The starting design is a 69-residue minibinder that rests its second and third helices, and the loop between them, against a PTS sugar transporter subunit IIA from Halieaceae.

Target sequence: MSLTSEAKLADLLVFSQLSVHSKKRVFESAAEAFCDVSGLSREAVYRGLLDREKLGSTALGDGVAIPHCRIDECNAPLGCLITLSNPIDFSSSDGQGVDIVLVLLVPSQAAKEHLDLLAGAATLLSNEQTRLAIREAVEPVDLTEIVVKSGLL

Starting binder sequence: MSKSKRNWKEDLTEEELKEELRKAIEEYGFDLSEEGKEKLVEFLAGLIEDGFAENLEDVERFLKKLAKQ

This is the structural model for those sequences.
């Protein structure tokens, strides 16, 4: 992997129209997916996301949240993009329920280099056309294509 | 090392940190309500508390990228 790819995701998991009713269930679903696909500890991922959220909401408005944390077992930045069939309360700044969640997991070391990745993700999801495309995408492959076209993956 | 006691300039209290974050948000001209600005402040403070950002310079770099969109 080239040094310039540290600002990109090494892999992306996607869920289209996930039907859960709470922030904790979203984090559980993401943790299970990372465990199943990437071999990460389900408990470590779940706890990391919960602990980060306790420091302050990761919702950025416009229905978007970007939960994130450092994971010791993680060797490269990983993402999980989730659209929710029903918006969920993330204590968002604009009072809007969240229906687009991009979970980011990064290695514990070099967290500063991964701040640029978080900024890129936030910038991508701040774009109205991108949010519309994500909400209109019903198939997982359509979500993956959006992230690939953005250069984040 | 005491991460919870060390703010991003090593000397700032939590409230002083949030005030610096408010100034940074205003500098970059985000179109946010006052409530929205406070939520962004809390998001940014969380970055420092969880170690994604070690100091104000890191946060300003983050904000600069976000504002470029």
């Amino acid at each position: 992997m080239s040094l310039t790819s540290e600002a990109k995701l090494a892999d992306l998991l996607v869920f289209s129209q996930l039907s859960v009713h709470s922030k904790k269930r979203v984090f559980e679903s993401a943790a299970e997916a990372f465990c199943d696909v990437s071999g990460l500890s389900r408990e470590a991922v779940y706890r990391g996301l919960l602990d980060r959220e306790k420091l302050g909401s990761t919702a950025l408005g416009d229905g978007v949240a970007i939960p994130h944390c450092r994971i010791d077992e993680c060797n490269a930045p990983l993402g999980c993009l989730i659209t929710l069939s029903n918006p969920i309360d993330f204590s968002s700044s604009d009072g809007q329920g969240v229906d687009i969640v991009l979970v980011l997991l990064v290695p514990s070391q070099a967290a500063k280099e991964h701040l640029d990745l978080l900024a890129g993700a936030a910038t991508l999801l701040s774009n109205e056309q991108t949010r519309l495309a994500i909400r209109e995408a019903v198939e997982p492959v359509d979500l993956t294509e959006i992230v690939v076209k953005s250069g984040l993956l | 090392m005491s991460k919870s006691k060390r703010n991003w300039k090593e000397d700032l209290t939590e409230e002083e940190l949030k005030e610096e974050l408010r100034k940074a948000i205003e500098e970059y001209g985000f179109d946010l309500s006052e409530e929205g600005k406070e939520k962004l402040v809390e998001f940014l403070a969380g970055l420092i508390e969880d170690g994604f950002a070690e100091n104000l310079e890191d946060v300003e770099r983050f904000l600069k990228k976000l504002a470029k969109q």

All structures and binding changes described here are computed predictions, not experimental observations.

On the binder's helix 2, F43 lies against target T58, L60 and H68, while binder D50 forms a salt bridge with target R52. In the loop, binder F52 meets target H68, R70 and V106. On helix 3, F62 covers target L118, A119 and A122, and binder D58 and R61 pair with target K112 and D116. Each mutant carries substitutions in the binder and is compared with the reference, the best design up to that point.

What happens with F62→H and Q69→K together?

Prediction: Binding is weakened. Binder residue 62 leaves target L118, A119 and A122 for L115 and D116, residue 69 loses its hydrogen bond to target S126, and the binder shifts. Polar histidine probably suits the nonpolar patch less well, though either substitution could be responsible.

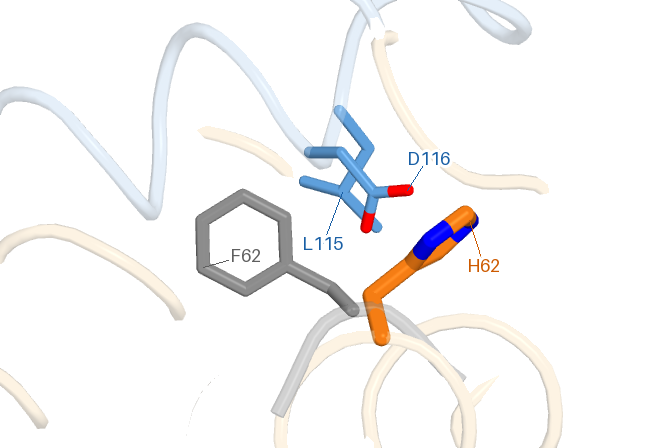
F62→H near target L115 and D116, with the old binder laid onto the new pose, the old side chain gray, the new one orange and target residues blue. The close-ups each come from a single predicted structure, whose polar contacts are dashed; the discussion ignores those that don't recur across predictions.

How does L66→H, on helix 3, fare?

Prediction: The substitution is computed to be unfavorable. Leucine only grazes target A122, and histidine only grazes target G120, but the binder shifts and its F43 and F62 lose contact with target T58 and L118, respectively. The cost may lie in that wider rearrangement.

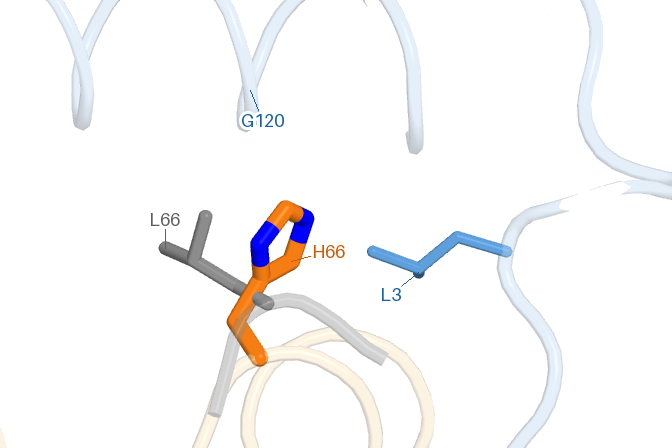
L66→H with target L3 and G120, the old binder laid onto the new pose.

What do L47→K and Q69→N do?

Prediction: The mutant is expected to bind far more weakly. In the reference, binder L47 touches target L118 and binder Q69 hydrogen-bonds to target S126; the mutant cannot be placed reliably. Burying a charge where leucine sat is a plausible cause, but it is not tested alone.

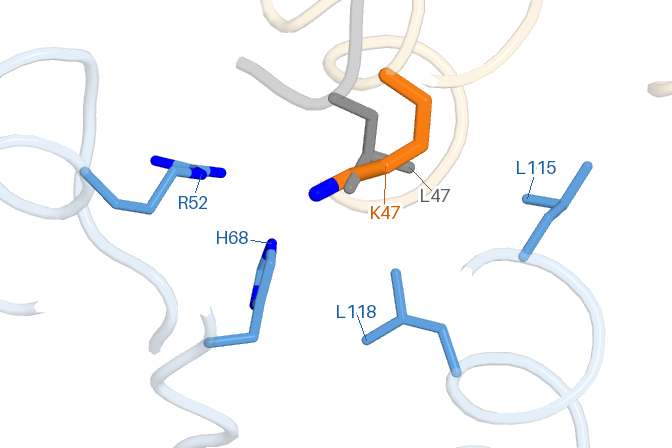
L47→K among target R52, H68, L115 and L118.

What is the effect of D58→Y?

Prediction: Computed binding is greatly reduced. The aspartate on helix 3 pairs with target K112 and rests against target L115, whereas the mutant has no dependable binding position. Tyrosine cannot keep the salt bridge and may also be too bulky here.

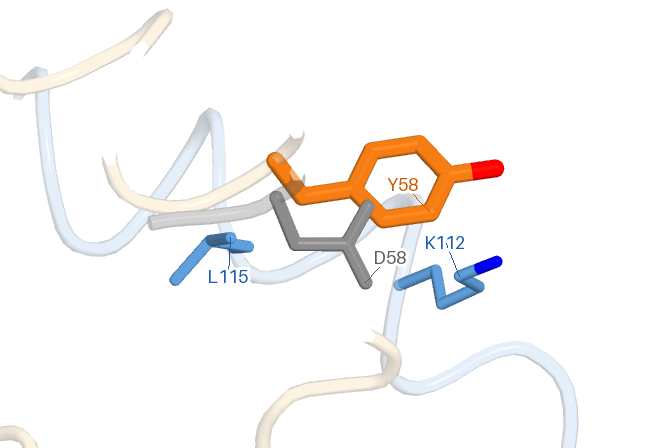
D58→Y beside target K112 and L115, the mutant laid onto the earlier pose.

How does the loop respond to A53→R?

Prediction: This substitution is computed to be strongly unfavorable. Alanine just reaches target L115, and with arginine the bound arrangement becomes uncertain. A long, charged side chain seems poorly matched to that nonpolar neighbor.

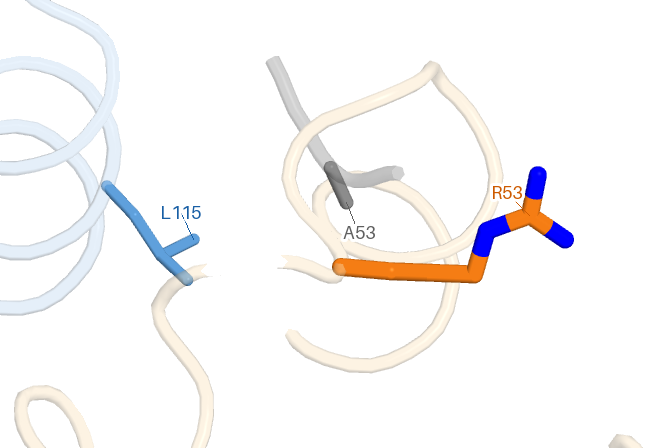
A53→R beside target L115.

What follows from F43→Q with L47→A?

Prediction: The pair is expected to weaken binding sharply. Binder F43 and L47 supply helix 2's hydrophobic contacts with target T58, L60, H68 and L118, and without them no convincing complex emerges. Lost nonpolar surface is the likely reason, with each substitution's share unknown.

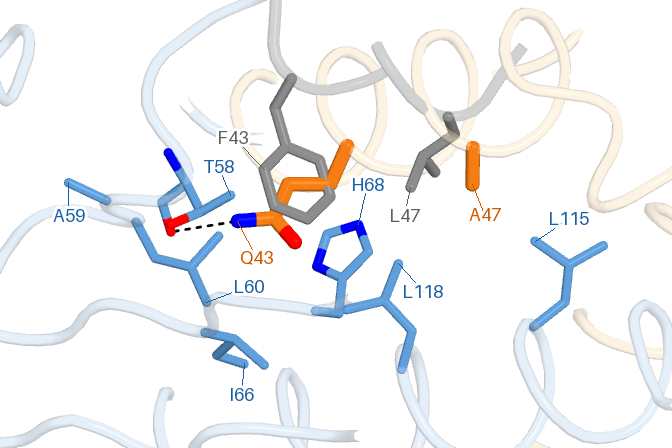
F43→Q and L47→A near target T58, L60, I66, H68 and L118.

What does A53→I do?

Prediction: The mutant is computed to bind far more tightly, and it becomes the reference. Isoleucine settles against target L115, which alanine only brushed. Binder K39 also gains contact with target L60 and G61, although binder D50 loses its salt bridge to target R52 and its hydrogen bond to target H68. Together with the arginine result, this suggests that added bulk at position 53 helps when it is compact and nonpolar.

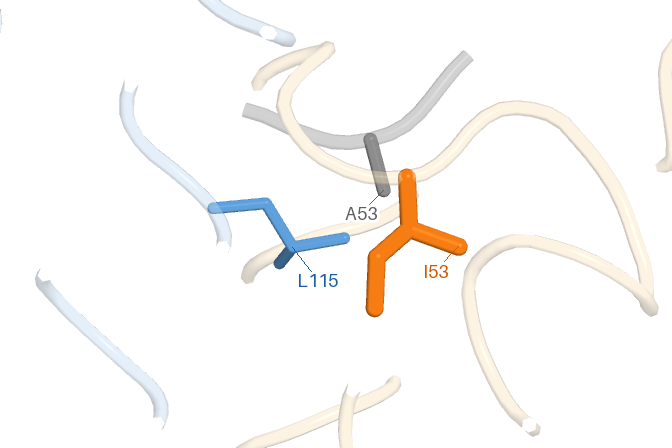
A53→I beside target L115.

With I53 carried forward, how do E42→D and F62→Y fare?

Prediction: Modelled binding is much reduced. In the reference, binder E42 touches target G56 and binder F62 sits on target L115, L118 and A119; the mutant's placement is unreliable. Tyrosine's hydroxyl may be hard to bury in that patch, though shortening residue 42 could also contribute.

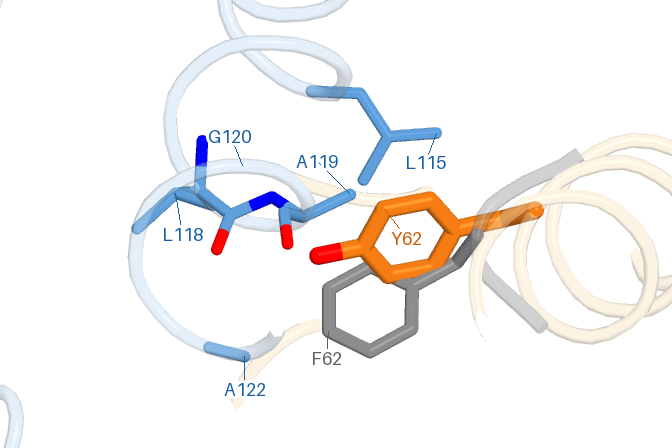
F62→Y near target L115, L118, A119 and A122, the mutant laid onto the earlier pose.

What comes of E54→T in the loop?

Prediction: Binding is essentially unchanged, and the reference stays. Glutamate's salt bridge to target K112 gives way to a hydrogen bond from threonine to the same lysine. Either polar contact appears to serve.

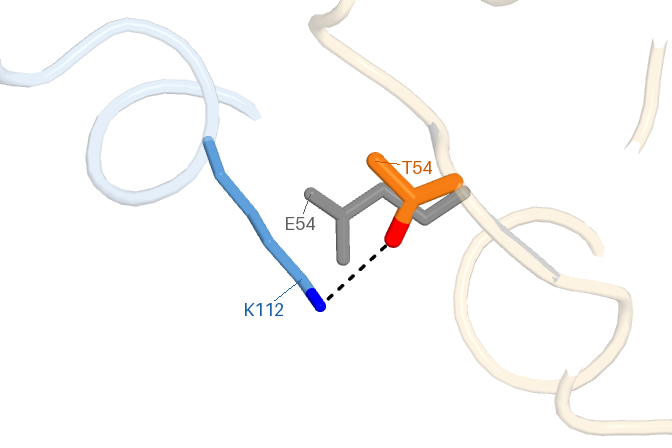
E54→T beside target K112.

What happens with K39→L and F43→D?

Prediction: The combination is computed to be highly unfavorable. The binder adopts a different pose, with residue 39 moving from target L60 and G61 to T58, H68 and L118. Binder D43 makes a salt bridge to target R52 and hydrogen bonds to target H68 and H114, but lacks the ring's contacts with target T58, L60 and I66. The new polar bonds apparently cannot replace the original fit.

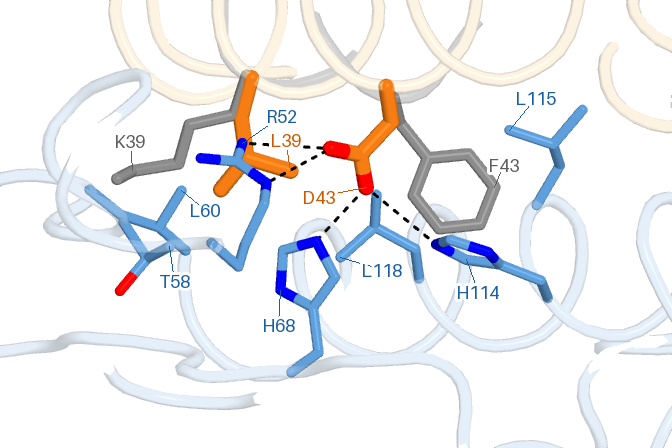
F43→D and K39→L with target R52, T58, L60, H68, H114 and L118, the old binder laid onto the new pose.

How do G36→K and K65→I fare together?

Prediction: They are expected to strengthen binding, and this mutant becomes the reference. Binder position 36, previously without a lasting contact, now forms a salt bridge with target D62. Binder residue 65 keeps target A119 and a backbone hydrogen bond with T123, while trading G120 for D116. Binder D50 also regains its salt bridge to target R52. The added charge pair and the more hydrophobic helix 3 could both help, and their effects are not separated.

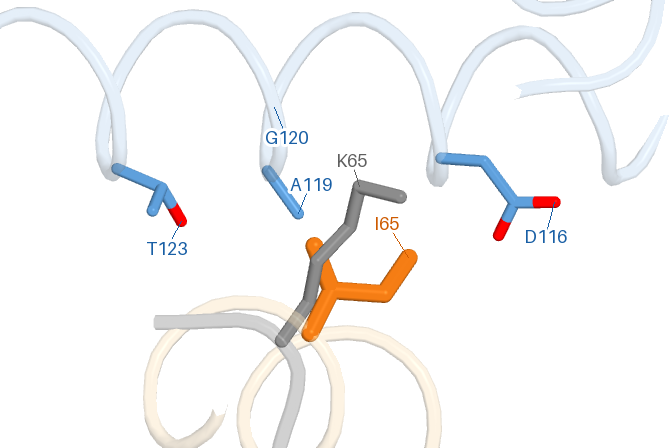
K65→I with target D116, A119, G120 and T123.

What do F52→E and E54→A do to the design carrying K36, I53 and I65?

Prediction: The mutant is computed to bind much more weakly. Binder F52 nestles among target H68, R70, V106, H114 and L118. Glutamate keeps only R70 and H114, with a salt bridge and a hydrogen bond, while binder A54 gives up the salt bridge to target K112. Losing the ring's broad contact probably matters, although the lost charge pair may too.

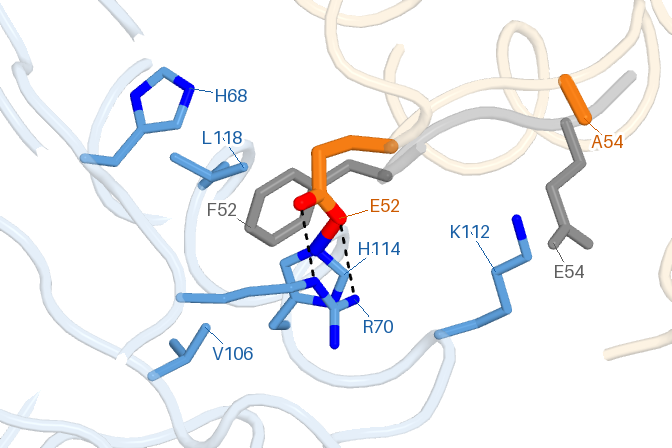
F52→E and E54→A with target H68, R70, V106, K112, H114 and L118.

What results from E49→K with K68→R?

Prediction: Computed binding stays about level, so neither is kept. Binder residue 49 still leans on target L55 and adds a hydrogen bond to its backbone, while binder residue 68 makes no lasting contact in either form. The charge reversal may be tolerated because both side chains offer the leucine a carbon stem.

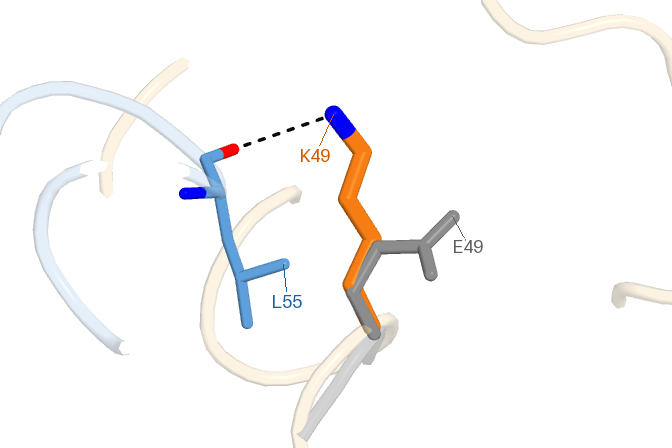
E49→K beside target L55.

And K68→R alone?

Prediction: Binding is effectively the same, and the reference stands. Neither lysine nor arginine engages the target steadily here, which fits a neutral result.

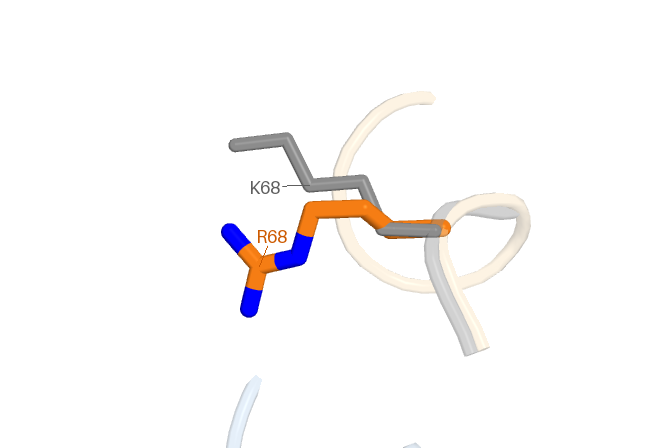
K68→R, with no target residue close enough to be drawn.

How does the binder respond to K39→A and D50→T?

Prediction: The pair is computed to be roughly neutral and is not adopted. Binder A39 keeps contact with target L60 but loses G61 and the salt bridge to D94. Binder T50 keeps a backbone hydrogen bond with target R70 but loses the salt bridge to R52. Both bridges seem dispensable, though new contacts, such as binder E35 with target S93, may compensate.

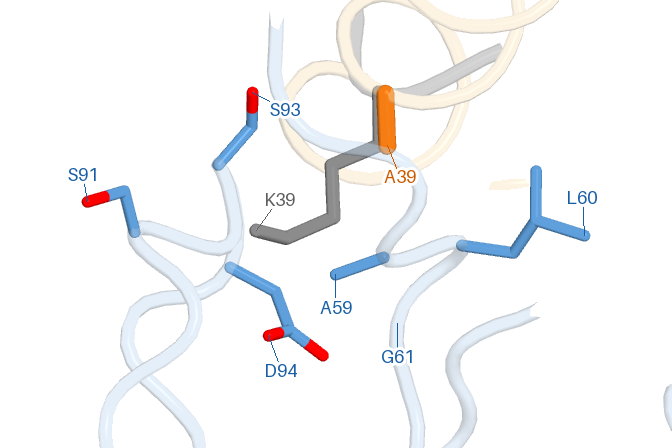
K39→A near target L60, G61, S93 and D94.

What does D50→T do by itself?

Prediction: Expected binding is about unchanged, leaving the reference in place. Aspartate's bonds with target R52 and R70 give way to glancing contacts with those residues and target L55. This supports the inference that the salt bridge adds little, perhaps because it only repays the cost of removing water from its charges.

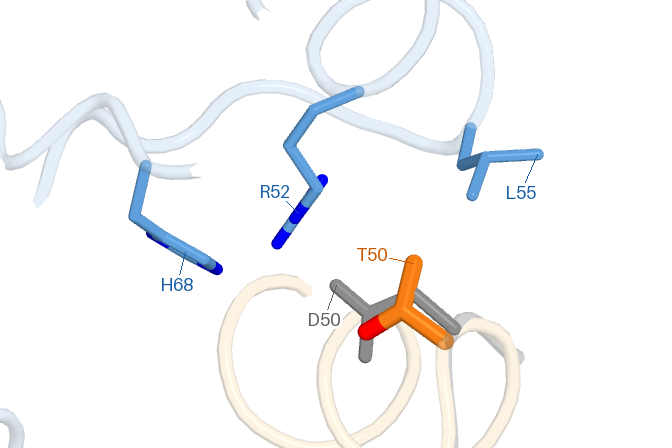
D50→T near target R52, L55 and H68.

What is the effect of K39→E with L66→Q?

Prediction: Together they are computed to weaken binding greatly. Binder E39 hydrogen-bonds to target S92 and the backbone of S93, but puts a negative charge beside target D94, formerly a salt-bridge partner. Binder residue 66 keeps target T123 and loses A122. Since alanine is tolerated at 39, repulsion, a polar residue at 66, or both are likelier causes than the missing lysine.

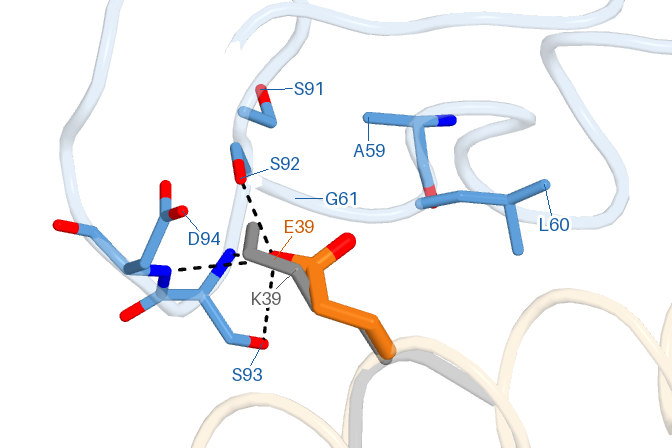
K39→E near target L60, S92, S93 and D94.

What happens with G46→Q and G51→W?

Prediction: Modelled binding is severely reduced. Binder G46 lies at the fringe of target R52 and L55, and binder G51 just reaches target R70; the mutant finds no trustworthy placement. These slight contacts do not explain the result, though larger side chains may crowd the target or strain the loop.

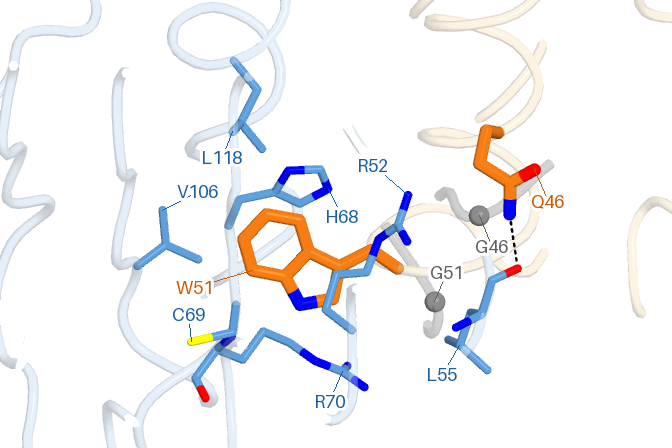
G51→W and G46→Q near target R52, L55, H68 and R70.

The best design overall carries G36→K, A53→I and K65→I. It is predicted to bind far more tightly than the starting design, and its interface is modelled with confidence.

Final binder sequence: MSKSKRNWKEDLTEEELKEELRKAIEEYGFDLSEEKKEKLVEFLAGLIEDGFIENLEDVERFLKILAKQ

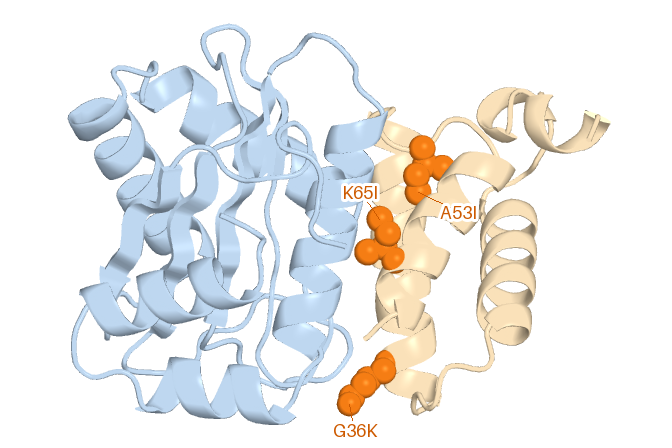
The whole final complex, with the target pale blue, the binder pale orange and the side chains of K36, I53 and I65 as orange spheres.

For this target, the predictions favor a broad hydrophobic face. Binder F43 lies on target T58, L60, I66 and H68, with binder L47 alongside. Binder F52 sits among target H68, R70, V106, H114 and L118, and binder F62 covers target L115, L118 and A119. The clearest single gain comes from a branched nonpolar side chain at binder position 53, against target L115. Binder I65 and L66 extend this face toward target A122 and T123.

Around that face, the predictions favor complementary charges: aspartate at binder 58 for target K112, and possibly lysine at binder 36 for target D62. Binder positions 49, 50 and 68 tolerate the alternatives tried, as do 39 with alanine and 54 with threonine. The predictions argue against arginine at binder 53, tyrosine at 58 and histidine at 66. On the less certain evidence of paired substitutions, they also discourage polar or charged replacements at binder 43, 47, 52 and 62, an acid at 39 beside target D94, and bulky residues in place of binder G46 and G51.